# Changes to a minibinder against an Xre/MbcA/ParS-like antitoxin

The target was the antitoxin Xre/MbcA/ParS-like toxin-binding domain-containing protein.

Target sequence: MSAIDIPPKISDSQVINYVRSERLGRKQVRQFKEITRSTDKVISVWFNVSEKTFQNYRSSNGKLSINFKEKLVLLISLYKQGEKVFGSKQAFIDWLEKPNFHFDQKKPVDFFNTISGIRYIEDRLTGMEYGDNG

Starting binder sequence: MSFEEVWKEIRHILAPKYGSPPGELDLSPEKKEKLKKLLKELKRLEKEGSPEEKKAVERYIEFILRHYGEAKQIKEALQ

All structures and binding outcomes described here were predicted by computer, and none was measured.

(1) The starting binder served as the first template, the design on which a candidate was built and against which it was judged. The first candidate had tyrosine in place of Ala15, a helix 1 residue that rested against target Phe86. It ranked far lower, and the binder could no longer be placed reliably on the target. The space beside Phe86 probably suited a methyl group and left too little room for an aromatic ring.

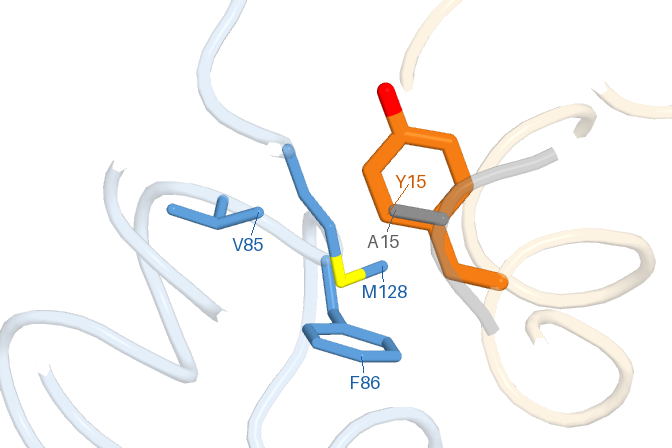
Tyrosine (new, orange) in place of binder Ala15 (old, gray), with target Val85, Phe86 and Met128 in blue. Each close-up shows one of several predicted models, with close polar atoms joined by dashes; a bond that most other predictions lack is treated as absent in the text.

(2) Aspartate was put in place of Phe63, whose ring lay in helix 3 against target Gly127 and Gly131. The change was predicted to weaken binding, and the arrangement of the complex became uncertain. Glycines leave the backbone exposed for a flat ring to cover, a role that a short, charged side chain would probably fill poorly.

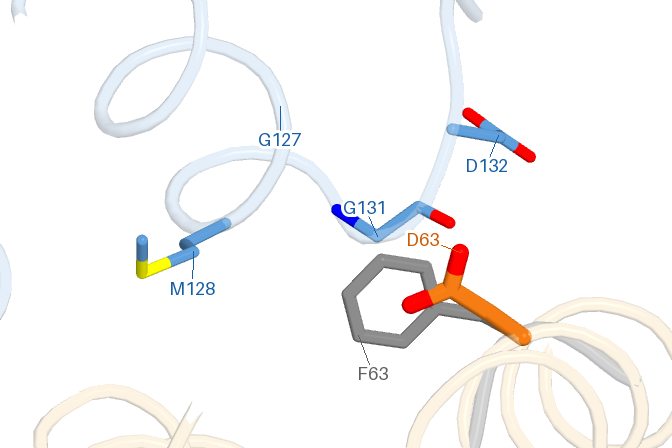
Aspartate in place of binder Phe63, overlaid on the template's pose, with target Gly127, Met128, Gly131 and Asp132.

(3) This candidate carried alanine in place of Val57, a helix 3 residue with no persistent target contact. It ranked far higher and became the template. Ala57 also stayed clear of the target, but contacts shifted in helix 1. Binder Trp7 gained a hydrogen bond to the backbone of target Glu129, while binder Arg11 exchanged its bond there for bonds to the backbone of target Lys84 and Val85. The smaller side chain may have let the binder's helices settle into a better fit.

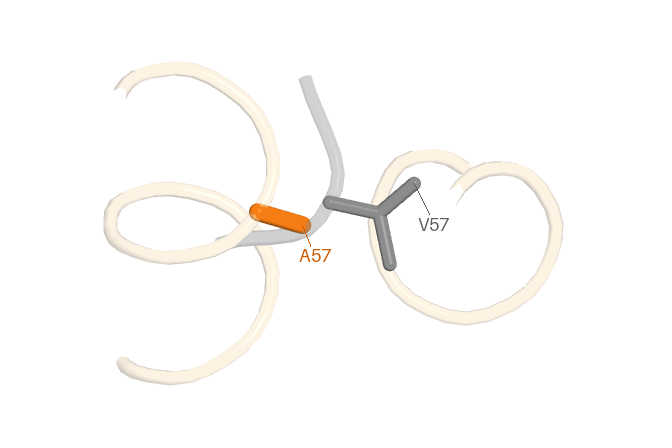
Alanine in place of binder Val57, with no target residue near enough to show.

(4) Lysine was tried in place of Arg11, which hydrogen-bonded to the backbone of target Lys84 and Val85 and lay against Val85 and Met128. Predicted binding weakened sharply. Lys11 made none of those bonds and only touched target Glu129. Since the positive charge was preserved, the loss likely reflected arginine's broad guanidinium group, which can bridge neighbouring backbone carbonyls more readily than lysine's amine.

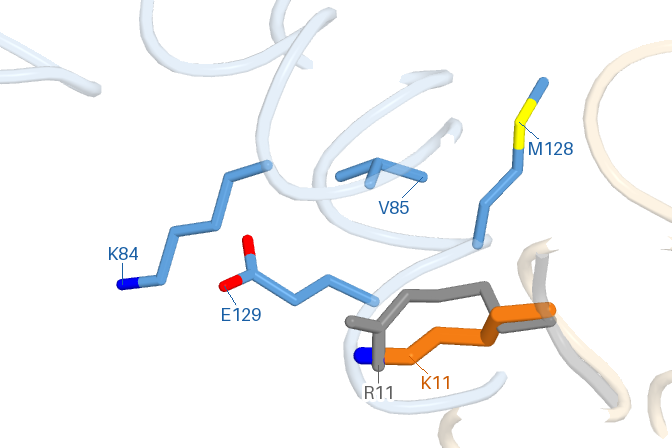
Lysine in place of binder Arg11, with target Lys84, Val85, Met128 and Glu129.

(5) Glutamate in place of Lys32 was combined with arginine in place of Tyr60. Lys32, in helix 2, had no lasting target contact, whereas Tyr60, in helix 3, leaned on target Tyr130 and Gly131. The candidate ranked higher, and both changes entered the template. Glu32 remained off the interface. Arg60 lay against Tyr130 and hydrogen-bonded to its backbone, a bond that binder Arg59 lost, and binder His67 gained a bond to target Asn133. These contacts suggested a better fit along helix 3, although neither change was tested alone.

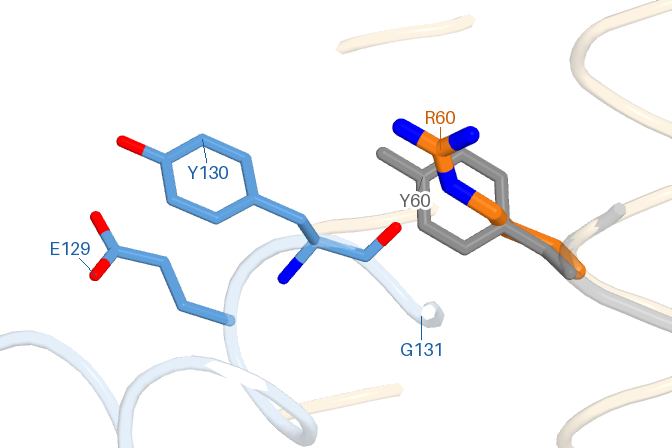
Arginine in place of binder Tyr60, with target Glu129, Tyr130 and Gly131.

(6) The next candidate had serine in place of Pro16 and arginine in place of Tyr18. Pro16, in helix 1, touched target Phe86. Tyr18, in the following loop, hydrogen-bonded through its backbone to target Trp95 and Asn100 and nestled against His102 and Met128. The pair ranked far lower and gave no dependable binding geometry. Replacing largely nonpolar rings with polar side chains may have undermined the packing, but the effects of the two changes could not be separated.

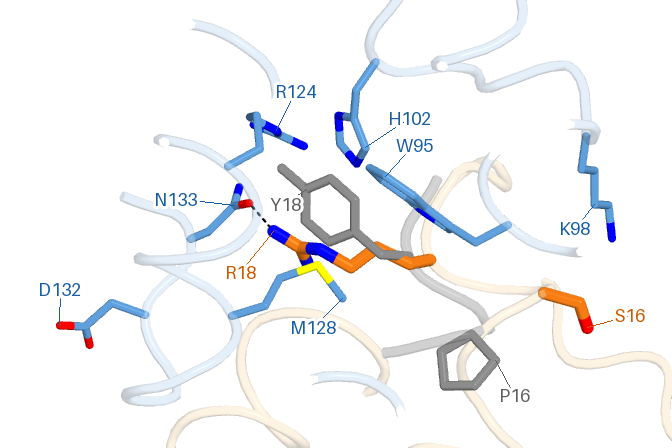
Arginine in place of binder Tyr18 and serine in place of Pro16, with target residues including Trp95, His102, Arg124 and Met128.

(7) Methionine in place of Tyr18, the neighbour of target His102 and Met128, was paired with serine in place of Gly19, which shared a backbone-to-backbone hydrogen bond with target Phe101. Together they were predicted to weaken binding greatly. Met18 still touched Met128, but its backbone bonded to His102 instead of target Trp95 and Asn100. Ser19 kept the Phe101 bond and touched Asn100. Elsewhere, binder Ser20 gained a bond to His102, and binder His67 lost its bond to target Asn133. The loop appeared to have shifted, and either change could have been responsible.

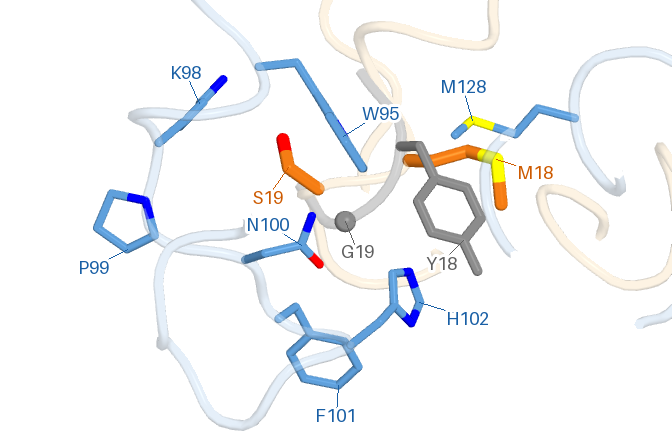
Methionine in place of binder Tyr18 and serine in place of Gly19, with target residues including Trp95, Asn100, Phe101, His102 and Met128.

(8) Leucine was placed alone at the position of Gly19, the backbone partner of target Phe101. This candidate ranked far below the template. Leu19 reached target His102, Phe103 and Arg124, but the Phe101 bond disappeared, and binder Tyr18 moved from His102 to Arg124. The added nonpolar contact apparently came at the cost of displacing the loop.

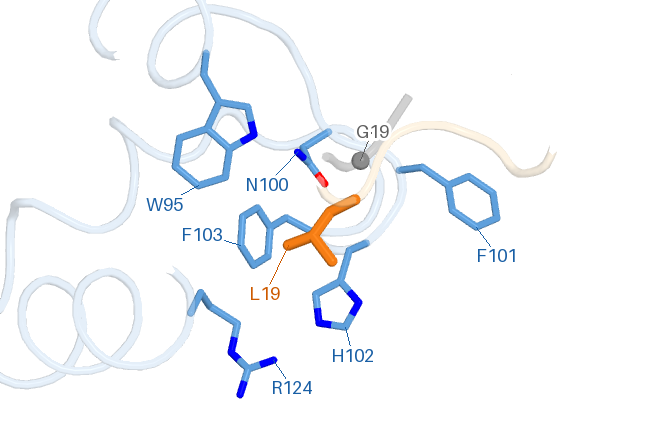
Leucine in place of binder Gly19, with target residues including Phe101, His102, Phe103 and Arg124.

(9) Glutamate was then tried in place of Gly19, again at the loop's backbone link to target Phe101. A large weakening of binding was predicted, and no trustworthy placement of the binder emerged. Since a charged side chain and a nonpolar one had both fared badly, the difficulty probably lay in having a side chain here at all.

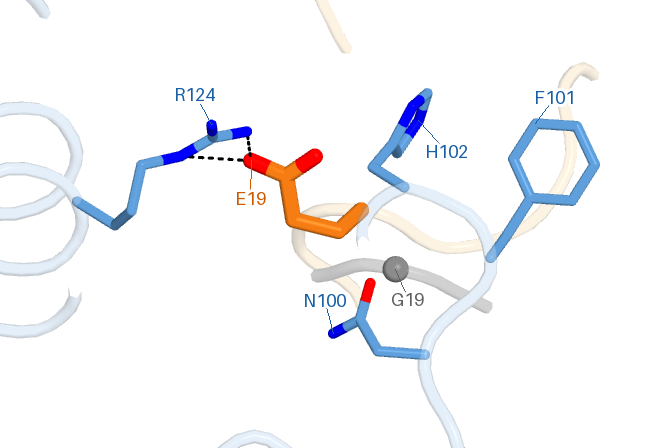
Glutamate in place of binder Gly19, with target Asn100, Phe101, His102 and Arg124.

(10) This candidate combined glutamate in place of Ala15, which touched target Phe86, with glutamine in place of Tyr18, which contacted target Trp95, Asn100, His102 and Met128. It ranked much lower, and its position on the target was unresolved. Glutamate may have crowded Phe86, and glutamine offered no ring to pack with, though the share of each change was unknown.

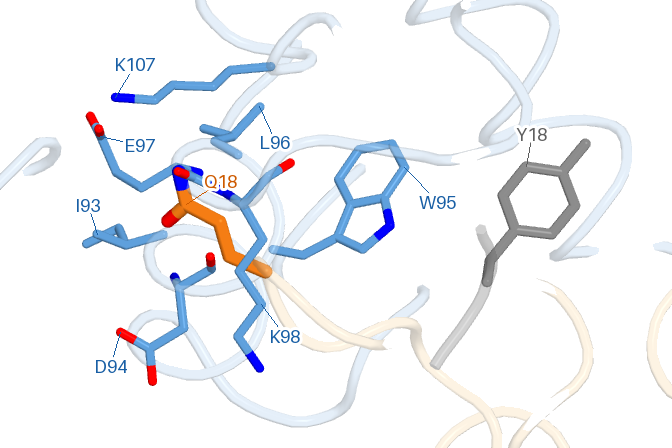
Glutamine in place of binder Tyr18, overlaid on the template's pose, with target residues including Asp94, Trp95, Glu97 and Lys98.

(11) Leucine was introduced in place of both Ala15, beside target Phe86, and Phe63, which covered target Gly127, Met128, Gly131 and Asp132. Binding was predicted to be far weaker, and contacts could not be assigned with confidence. Both positions remained nonpolar, so shape was the likelier problem: leucine may have been too large at position 15, not flat enough at position 63, or both.

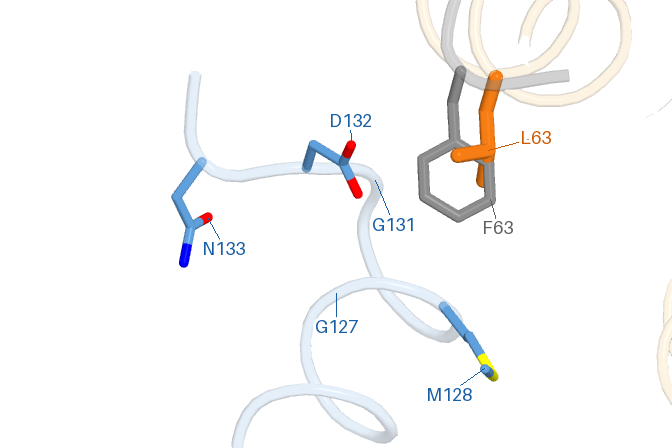
Leucine in place of binder Phe63, with target Gly127, Met128, Gly131, Asp132 and Asn133.

(12) Lysine in place of Arg11 was tested on the template that now carried Glu32 and Arg60. Here Arg11 bonded to the backbone of target Lys84 and Val85 and lay against Val85, Met128 and Glu129. The candidate ranked lower. Lys11 touched Glu129 and bonded to its backbone, but the links to Lys84 and Val85 were gone, as was the bond from binder His67 to target Asn133. Lysine again seemed unable to span the site as arginine did.

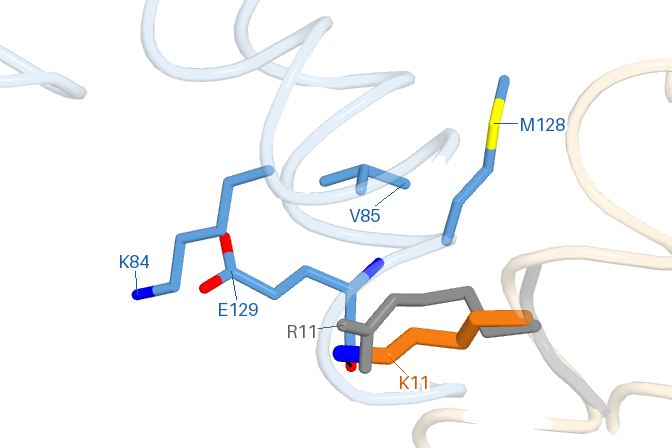
Lysine in place of binder Arg11, shown beside target Lys84, Val85, Met128 and Glu129.

(13) Valine was put in place of Phe3, a residue near the start of helix 1 with no consistent target contact. The change was predicted to strengthen binding and was kept in the template. Val3 made no regular contact either, but binder Arg59 regained its hydrogen bond to the backbone of target Tyr130. The effect was presumably indirect, and the contacts did not reveal how it arose.

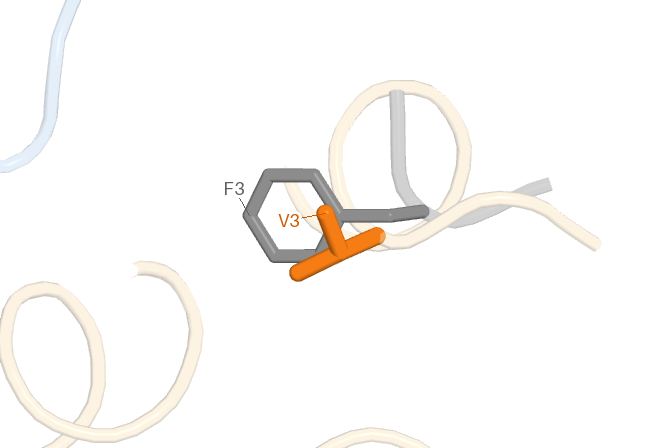
Valine in place of binder Phe3, with no target residue close enough to appear.

(14) The next change was phenylalanine in place of Arg11, which by now bonded to the backbone of target Lys84, Val85 and Glu129 and also touched Met128. The candidate ranked far lower. Phe11 lay against Val85 and Glu129 without forming hydrogen bonds, and binder His12 lost contact with target Phe86. Taken with the lysine results, this suggested that neither bulk nor charge could substitute for arginine's arrangement of hydrogen-bond donors.

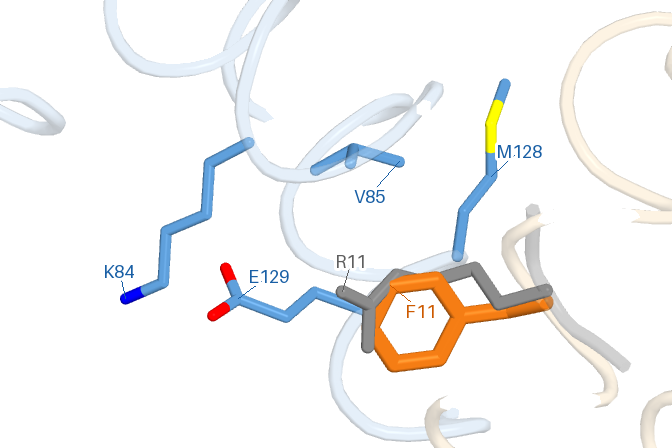
Phenylalanine in place of binder Arg11, with target Lys84, Val85, Met128 and Glu129.

(15) Arginine in place of Trp7 was paired with tryptophan in place of Tyr18. Trp7 bonded to the backbone of target Met128 and Glu129 and rested on Tyr130 and Gly131, while the Tyr18 ring met target His102 and Met128. Weaker binding was predicted. Trp18 kept the tyrosine's contacts and added packing against target Trp95, Asn100 and Phe103. Arg7 bonded only to the backbone of Tyr130, to which binder Arg59 and Arg60 lost their bonds. Disruption around Tyr130 may have outweighed the wider loop contact, but neither change was assessed separately.

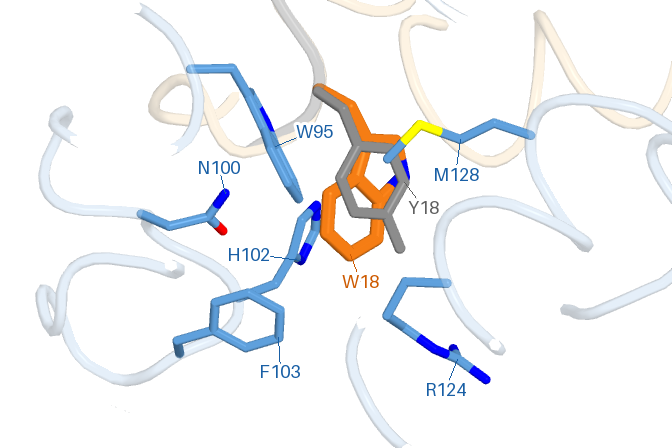
Tryptophan in place of binder Tyr18, with target Trp95, Asn100, His102, Phe103, Arg124 and Met128.

(16) Aspartate was introduced in place of Gly19, which still paired with the backbone of target Phe101. The result ranked far below the template. Asp19 retained that bond and formed a salt bridge with target Lys98. Binder Ser20 gained a bond to target His102, while binder Arg59 lost its bond to target Tyr130. These contacts did not account for so large a drop. Every candidate lacking Gly19 had ranked far lower, so the loop may have needed a backbone conformation most accessible to glycine.

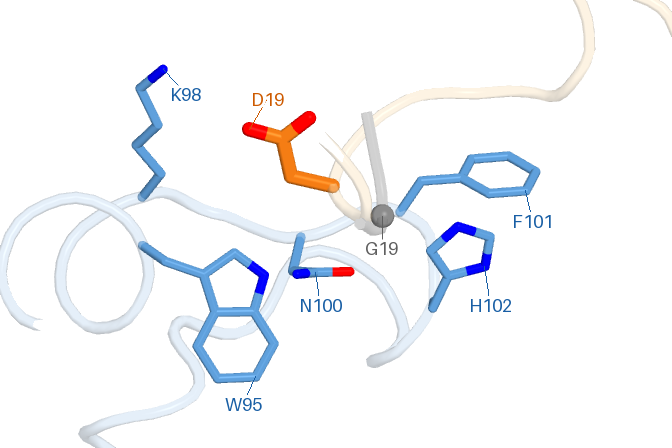
Aspartate in place of binder Gly19, with target Trp95, Lys98, Asn100, Phe101 and His102.

(17) This candidate had asparagine in place of Ser20, a loop residue that only grazed target Phe101. Its rank was essentially unchanged, and the template kept serine. Asn20 brushed target Lys98 and Phe101, consistent with a peripheral position where either small polar residue contributed little.

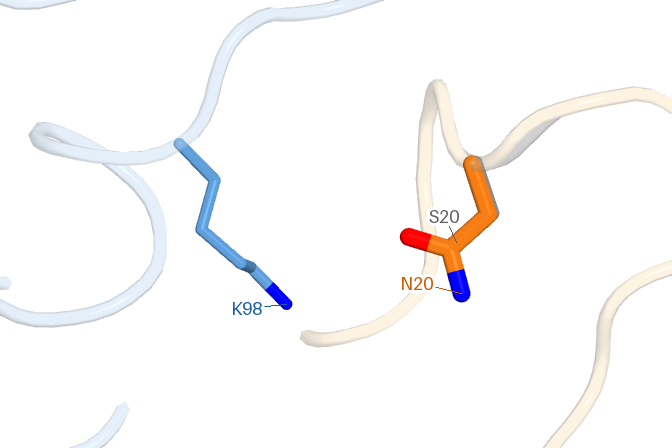
Asparagine in place of binder Ser20, with target Lys98.

(18) Leucine was put in place of both His12 and Phe63. His12, in helix 1, bonded to the backbone of target Lys84 and touched Phe86 and Gly87, while Phe63 spanned target Gly127, Met128, Gly131, Asp132 and Asn133. The changes were predicted to weaken binding substantially. Leu12 retained only Phe86, and Leu63 only Gly131. Binder Trp7 also came away from target Tyr130 and Gly131, and binder Arg11 lost its bond to target Glu129. The missing histidine bond and the reduced cover at position 63 could each have contributed.

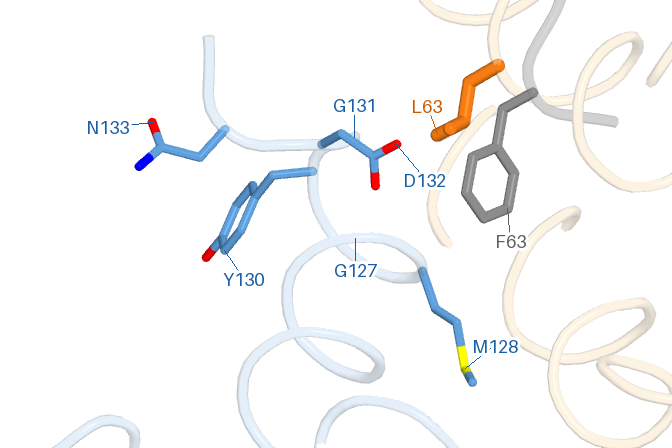
Leucine in place of binder Phe63, with target Gly127, Met128, Tyr130, Gly131, Asp132 and Asn133.

Candidate 13 was the best design overall. It ranked far higher than the starting binder, and its interface was predicted with confidence. It carried valine in place of Phe3, glutamate in place of Lys32, alanine in place of Val57 and arginine in place of Tyr60.

Final binder sequence: MSVEEVWKEIRHILAPKYGSPPGELDLSPEKEEKLKKLLKELKRLEKEGSPEEKKAAERRIEFILRHYGEAKQIKEALQ

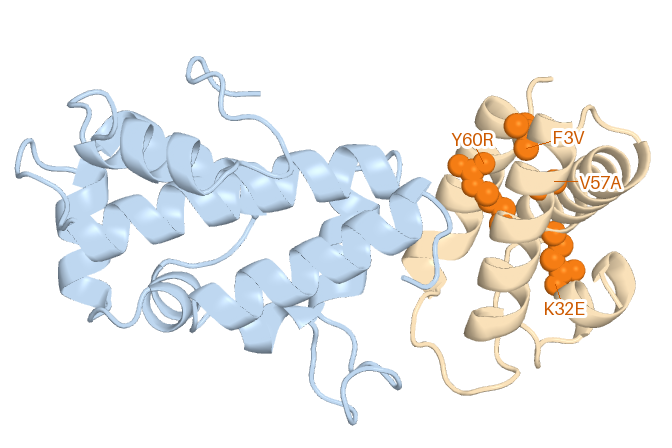
The whole final complex, with the target in pale blue, the binder in pale orange and the side chains that differ from the start as orange spheres.

The predictions favored a binder that hydrogen-bonded to the target's exposed backbone and fitted closely against its nonpolar groups. In helix 1, this meant arginine at position 11 to bridge target Lys84, Val85 and Glu129, and a small residue, alanine, at position 15 against target Phe86. Binder Trp7, His12 and Pro16 also appeared worth keeping, as did Tyr18 against target His102 and Met128, although these were changed only in pairs. In the loop, glycine was strongly preferred at position 19, opposite target Phe101. In helix 3, the preference was for a flat aromatic ring at position 63 over target Gly127 and Gly131. In the best design, that ring was accompanied by binder Arg59 and Arg60 bonding to the backbone of target Tyr130, and by binder His67 bonding to target Asn133.

Away from the interface, smaller side chains at binder positions 3 and 57 were favored. The predictions argued against lysine or phenylalanine at position 11, added bulk at position 15, loss of the ring at position 63, and a side chain at position 19, even one that brought new packing or a salt bridge.